A glutamate on a surface loop is the landmark of this site on a universal stress protein from Methanobacteriales. Near it lie a hydrophobic strand with accessible backbone and helices bearing a tyrosine and several charged side chains. The binder is a nanobody.

The target sequence: MFNTIMVPTDGSEYSQKAEDTALALAKKLDSTVVAVHIIDEKLIYPYEVLEEEGKSILHKVQEKGEEIGVKVDEILIVGSPTNDMAKITEKAGADLVVMSTHGKTGLERLIMGSVAESALKKIPVPVLLVKKG

The starting nanobody: EVQLVESGGGLVQPGRSLTLSCAASGFTVGINLMGWYRQAPGKQRELVAAIMRSSINYADSVKGRFTISRDNAKNSIYLQMNSLRPEDTALYYCARILDVLNPGDYDYWGQGTQVTVSS

In silico complex, binder last:
Amino acid sequence: MFNTIMVPTDGSEYSQKAEDTALALAKKLDSTVVAVHIIDEKLIYPYEVLEEEGKSILHKVQEKGEEIGVKVDEILIVGSPTNDMAKITEKAGADLVVMSTHGKTGLERLIMGSVAESALKKIPVPVLLVKKG
Amino acid sequence: EVQLVESGGGLVQPGRSLTLSCAASGFTVGINLMGWYRQAPGKQRELVAAIMRSSINYADSVKGRFTISRDNAKNSIYLQMNSLRPEDTALYYCARILDVLNPGDYDYWGQGTQVTVSS
Repeated sequence: MFNTIMVPTDGSEYSQKAEDTALALAKKLDSTVVAVHIIDEKLIYPYEVLEEEGKSILHKVQEKGEEIGVKVDEILIVGSPTNDMAKITEKAGADLVVMSTHGKTGLERLIMGSVAESALKKIPVPVLLVKKG
Repeated sequence: EVQLVESGGGLVQPGRSLTLSCAASGFTVGINLMGWYRQAPGKQRELVAAIMRSSINYADSVKGRFTISRDNAKNSIYLQMNSLRPEDTALYYCARILDVLNPGDYDYWGQGTQVTVSS
């Protein structure tokens, strides 16, 4: 039974489709959604800007959940999209991950293409991929 | 692979000082949220000090006596412990905390280094 659904998001149109899928599924299953945004530890950007942007992305997912009666918890990560995904999934207490195949961030680039299989293998629970399209 | 290796523990007399070091590999200490935790025998682990960029927090019990610092060139964090008390006796762990909104728990930790404060 999928009780806790994690959705990694970068705020892009592609990630928003994954958010909507996770929320719709959580509504049908009476599950909690955990929205996760990852600030890549290697980015050379003003951190305050990245933090505020990440908070806004996560809050929008919570607002969408509130509109349909789905509880959404928010996790803002500073780390590595490729190396920390297993720990992030564990921290979220997730038994399902819903994610997009595409996006604006380096996370989406690492999940797609030749390295996608390796990254997916690191996630220790079922993964539902939401295609662009 | 993320690794955290603590060093610098030992047996010291009350009132003396000790510096703990934590060398990180597999990630960049940089802007990551890092901290020191300790666990005394028979007690729960507690946060001692945390650092992320310009923000530093200390447990009330060590405030004014302990100082956390970071050296990005060595990819390391440190804990300077002054005016040590027997109550500071514990196994000290270096930790990395991923969730910056809810930093009460840690996600990666090392094996720890023992600090014993005794006459």

Residues are numbered sequentially along each chain, not by an antibody scheme. Every structure here, and every gain, loss or lack of change, is estimated by computation rather than measured.

At the start, the binder's CDR3 runs along the target strand, with L98 and V100 making backbone hydrogen bonds to target V78 and L76. The loop glutamate, target E41, meets binder I31 and N32 from CDR1 and R96 from CDR3, while CDR2 faces the helix carrying target Y47. Each design is made from, and compared with, the best one so far, called the parent sequence.

The first edit, S55R in CDR2, ranks better. The serine has no lasting contact with the target, whereas the arginine forms a salt bridge with target E51, plausibly because its long, positively charged side chain can reach that helix. Binder M52 also gains contact with target V78. R55 enters the parent sequence.

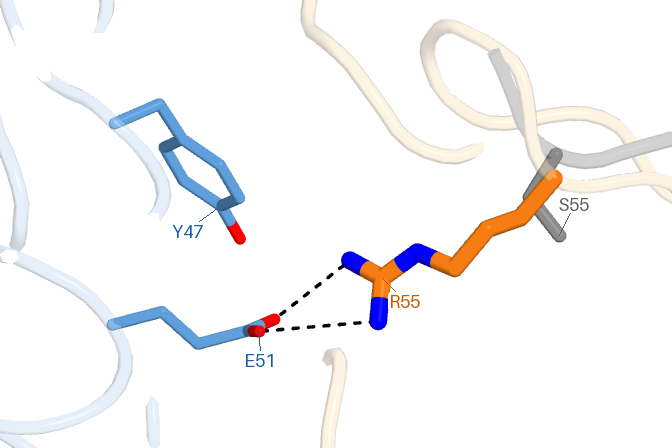
S55R beside target Y47 and E51, with the old side chain in gray, the new one in orange and target residues in blue. In every panel, a dashed line is a polar contact in that particular model; some don't hold up in repeat predictions, and the text doesn't count them.

T28N+R96K+L101D is predicted to bind more weakly. In CDR1, position 28 gives up a faint contact with target E41. In CDR3, K96 keeps the arginine's salt bridges to target E41 and D84. The clearest change is at 101, where leucine rests against target K55, E74 and L76 but aspartate only grazes K55. That lost packing may be the cost here, although the edits are not tested separately. The parent sequence stays.

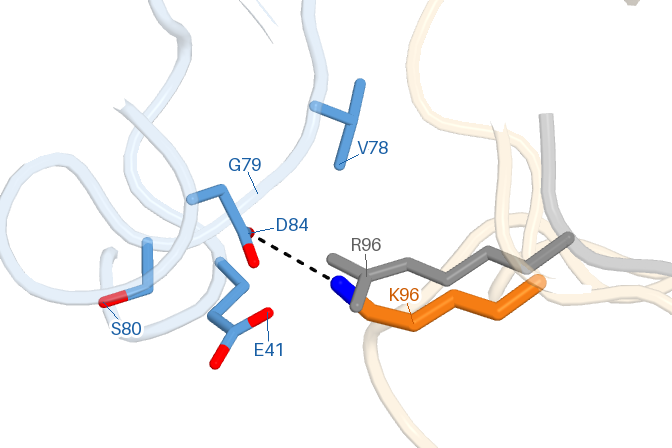
R96K with target E41, V78 and D84.

With F27T+N32W+M52L, the modelled interaction gets weaker. In CDR1, T27 loses the phenylalanine's light touch on target E41, and W32 trades a hydrogen bond to E41 for packing against target E41, V78 and G79. In CDR2, L52 still meets target Y47 but no longer V78. Binder L98 gains contact with target K87, yet R96 loses its salt bridge to E41. Added bulk seems a poor substitute for polar partners around this glutamate, and the edits are dropped.

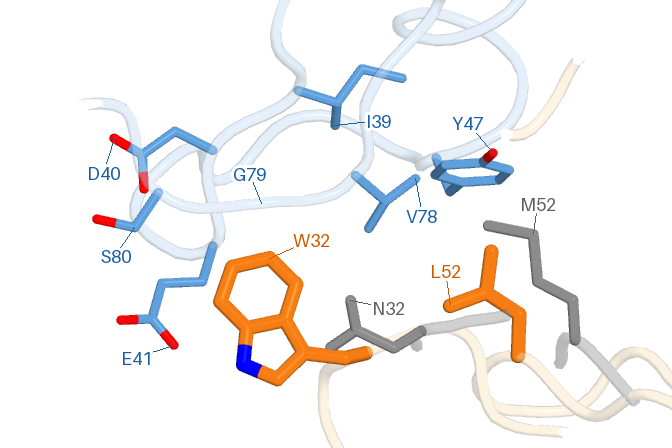
N32W and M52L with target E41, Y47, V78 and G79.

G26N+T28N+R96K is predicted to bind more tightly. Neither new asparagine in CDR1 holds a steady contact, and K96 bridges to target E41 alone, where arginine also reaches D84. The visible gain is indirect, as binder I31 settles against target I44, so the contacts explain little of the improvement. T28N and R96K also appear in the earlier design that ranks worse, which shows how little a group's outcome says about each member. All three edits are carried forward.

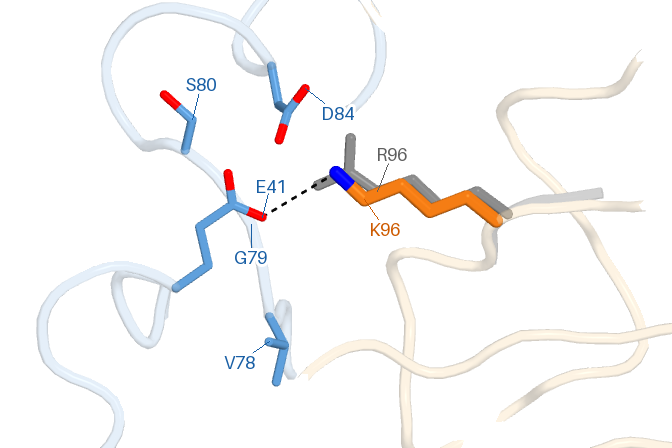
R96K among target E41, V78, G79, S80 and D84.

R53Y+L98Q+L101W ranks far worse. The model cannot place this binder with confidence, so only the old contacts can guide us. In the parent sequence, R53 leans on target Y47, L101 lies against target K55 and L76, and L98 covers target I77 and D84 while pairing with the backbone of V78. A polar glutamine may suit that strand poorly, or the new aromatic rings may not fit. None of the edits is kept.

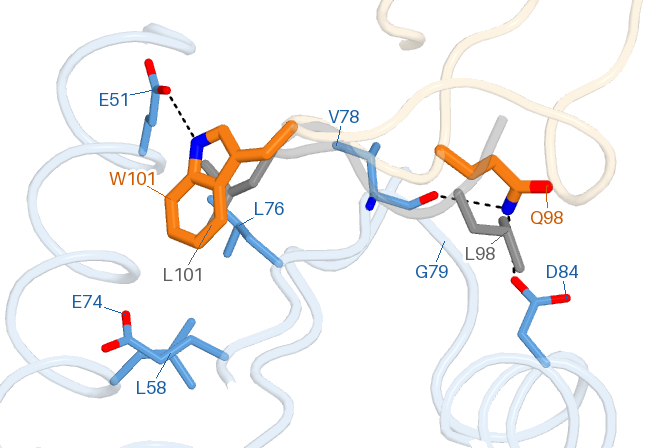
L101W and L98Q with target E51, L76, V78 and D84.

The modelled interaction gets stronger with R53G+I97G+L101D. G53 gives up the arginine's packing against target Y47 and only brushes Y47 and E48. G97, replacing a CDR3 isoleucine with no stable contact, just reaches target V78. D101 exchanges the leucine's packing for a salt bridge with target K55, despite sitting near the like-charged E51.

CDR1 changes its hold as well. Binder F27 now lies against target E41, and N28 pairs with the E41 backbone and touches target K42. In return, binder I31 leaves target I44, binder M52 leaves target V78, and N32 loses its earlier hydrogen bond to E41. The glycines may let the loops settle differently, which could explain why D101 finds a salt bridge it lacked before, but no edit can claim the gain alone. This design becomes the parent sequence.

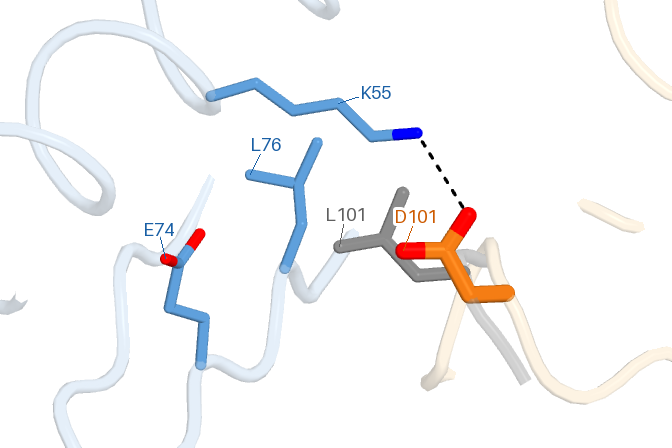
L101D with target K55, E74 and L76.

N32H+L98Q+V100F is far less likely to bind, by the model, and yields no reliable bound structure. All three original residues touch target V78. N32 also bonds to the backbone of target E41, L98 spreads over target I77, D84, K87 and K91, and V100 fits against target Y47 and L76. Larger rings at 32 and 100 could crowd this region. Both designs containing L98Q so far fare very badly, which casts suspicion on it without isolating it. The parent sequence is unchanged.

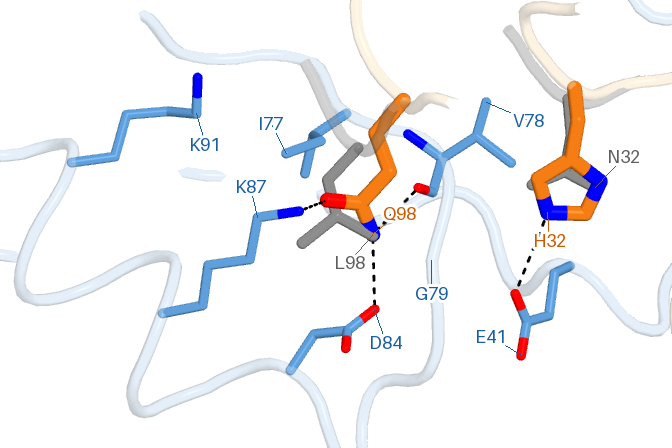
L98Q and N32H with target E41, I77, V78 and D84.

L98V on its own is predicted to be harmful. Valine preserves the backbone hydrogen bond with target V78 and the contacts with I77 and K91, but falls short of D84 and K87. Being hydrophobic is apparently not enough: leucine's extra length seems to let it span from the strand to the neighbouring helix. L98 stays.

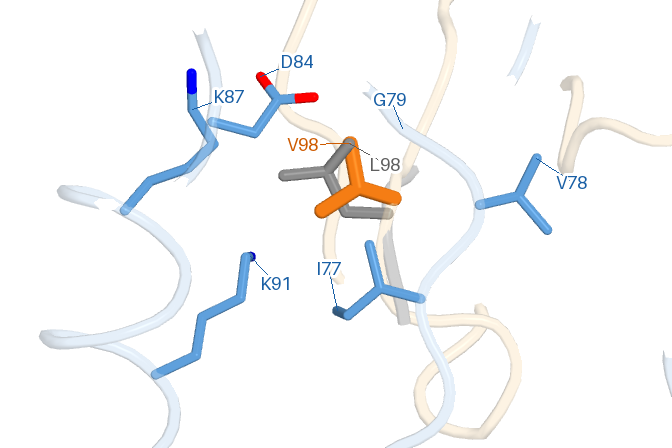
L98V with target I77, V78, D84, K87 and K91.

The reversion R55S ranks about the same. It removes the salt bridge with target E51, and serine offers nothing in its place. Arginine helps in the starting design, yet it appears dispensable in this one, perhaps because the rearranged interface depends on it less. An edit's value can change as its surroundings change. The parent sequence retains R55.

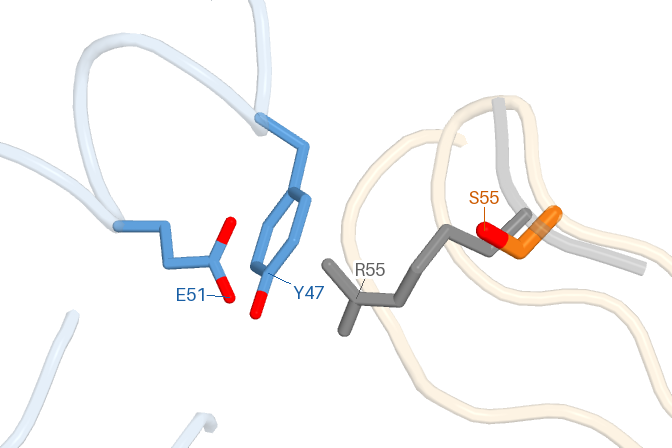
R55S beside target Y47 and E51.

N28W is predicted to be harmless, though no improvement. The asparagine touches target K42 and hydrogen-bonds to the backbone of L43, while the tryptophan lies against target I44 instead, and binder N32 slips off target V78. Both residues keep the backbone pairing with target E41, which may be why such different side chains serve equally well. N28 remains.

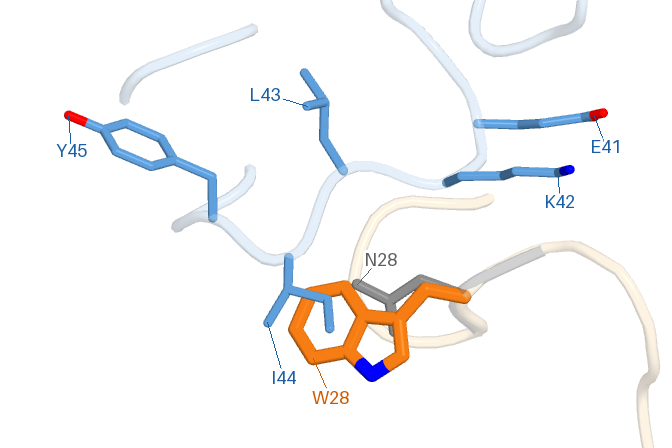
N28W along target E41, K42, L43, I44 and Y45.

D99S+D101S+D105K, all in CDR3, is predicted to bind much more weakly. Position 99 only skims the target strand with either side chain. S101 replaces the salt bridge to target K55 with a hydrogen bond to the backbone of L76. K105 loses the salt bridge to target K91, making a backbone hydrogen bond there while bringing in a like charge. Binder V100 also loses contact with target V78. The likely lesson is that the target's lysines favor an acidic CDR3, and the aspartates stay.

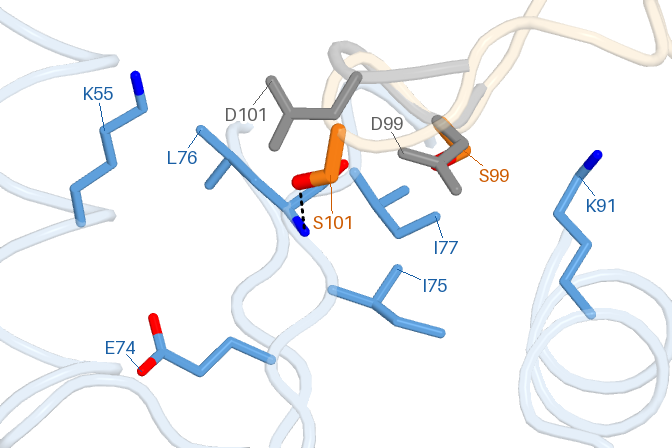
D99S and D101S with target K55, I75, L76, I77 and K91.

R55P+D101G+D105G ranks far worse and is set aside. The salt bridges to target E51, K55 and K91 from these positions disappear, leaving G105 with a backbone hydrogen bond to K91. Binder D99 gains contact with that lysine, but S54 loses its hydrogen bonds to target E48, and K96 its packing against target E41. Since serine is tolerated at 55, losing the E51 bridge is an unlikely explanation by itself. Proline may distort CDR2, and the missing aspartates may again matter.

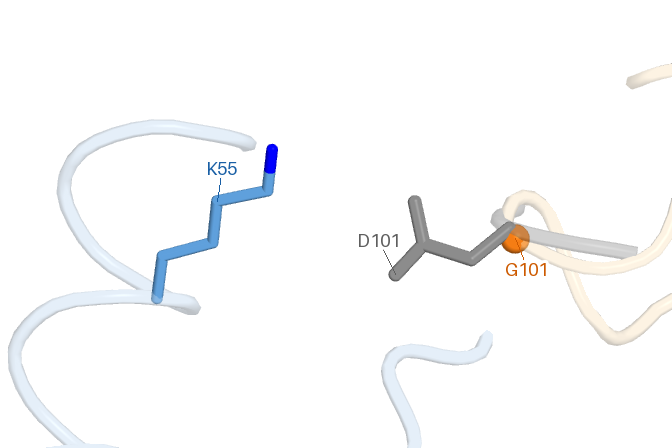
D101G beside target K55.

With N26G+S54G+K96R, the modelled interaction gets much weaker. Position 26 makes only glancing contact with the target loop before and after. G54 keeps a backbone hydrogen bond to target E48 but has no hydroxyl to offer it. R96 retains the salt bridge with target E41, without the lysine's packing there or its hydrogen bond to the backbone of V78. Binder Y108 also stops resting on target D84. These losses may add up, and the parent sequence stands.

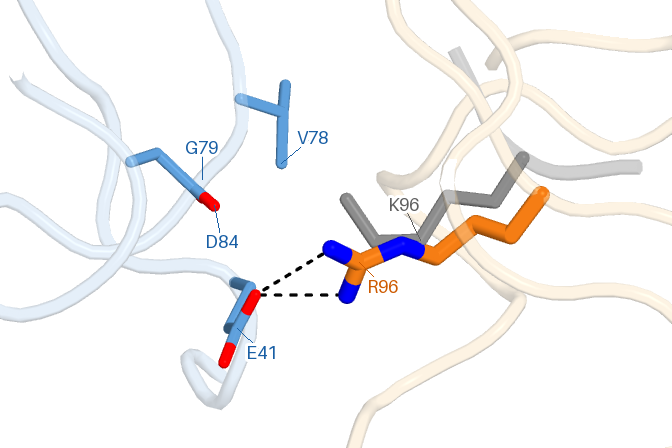
K96R with target E41, V78, G79 and D84.

K96R alone ranks worse. Here arginine keeps both the salt bridge to target E41 and the hydrogen bond to the V78 backbone, losing only the packing against E41. The slimmer lysine probably fits this interface more closely, and it is retained. Because the penalty is smaller than in the preceding design, N26G, S54G or both seem to contribute there, with the contacts pointing more toward S54G.

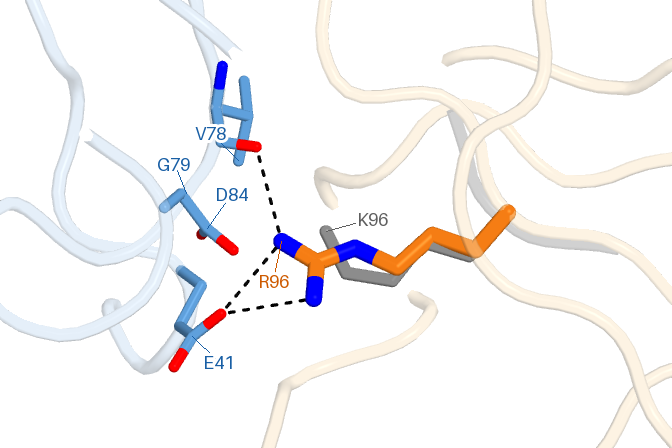
The single edit K96R near target E41, V78 and D84.

S54R+D99F+V100I is less likely to bind, by the model. Locally, each edit looks attractive. R54 replaces the serine's side-chain hydrogen bond with packing and a salt bridge to target E48, F99 covers target I75, I77 and K91, and I100 keeps its backbone pairing with target L76 while reaching E51. However, I100 leaves target V78, binder L98 leaves target K91, and binder D101 loses its salt bridge with target K55 as well as its unfavorable closeness to E51. The larger side chains may displace more useful contacts than they add. The edits are not kept.

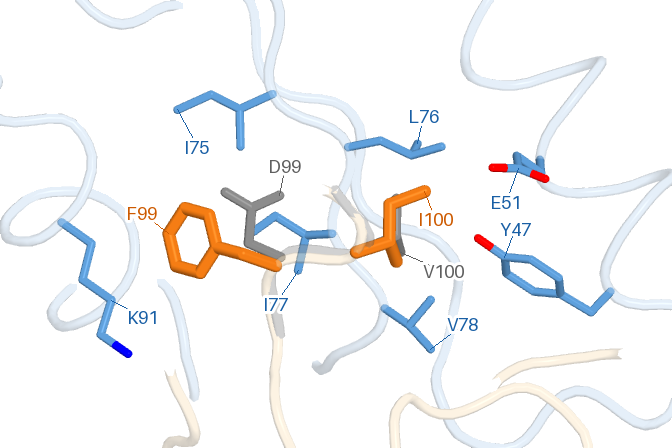
V100I and D99F with target Y47, E51, I75, L76, I77, V78 and K91.

The best design overall carries G26N+T28N+R53G+S55R+R96K+I97G+L101D. It ranks far better than the start, and its interface is predicted with confidence.

Its sequence: EVQLVESGGGLVQPGRSLTLSCAASNFNVGINLMGWYRQAPGKQRELVAAIMGSRINYADSVKGRFTISRDNAKNSIYLQMNSLRPEDTALYYCAKGLDVDNPGDYDYWGQGTQVTVSS

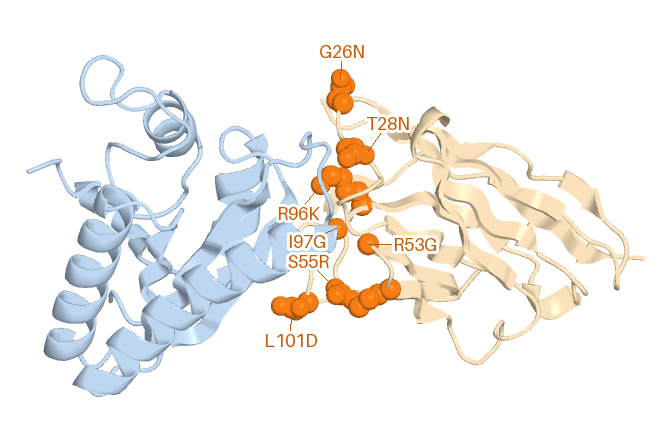
The final complex, with the target in pale blue, the binder in pale orange and side chains that differ from the start as orange spheres.

The predictions favor a binder whose CDR3 pairs with the backbone of target L76 and V78 and covers that strand with moderately sized hydrophobic side chains, leucine at 98 and valine at 100. Around target E41, they favor lysine over arginine at binder position 96, supported by packing from F27 and I31, a hydrogen bond from N32 and the backbone of residue 28. Acidic side chains at binder 101, 105 and 107 complement target K55 and K91, while binder Y108 meets target D84. In CDR2, M52 rests on target Y47 and the small, polar S54 bonds to target E48. Glycines at 53 and 97 belong to the favored design, though their separate effects are unknown.

There is some freedom at the edges, where tryptophan at 28 and serine at 55 are each tolerated. The predictions disfavor shortening L98 and, on the less direct evidence of combined edits, making it polar, stripping acidic residues from CDR3, putting glycine at 54 or proline at 55, and adding bulk at 32 or 100.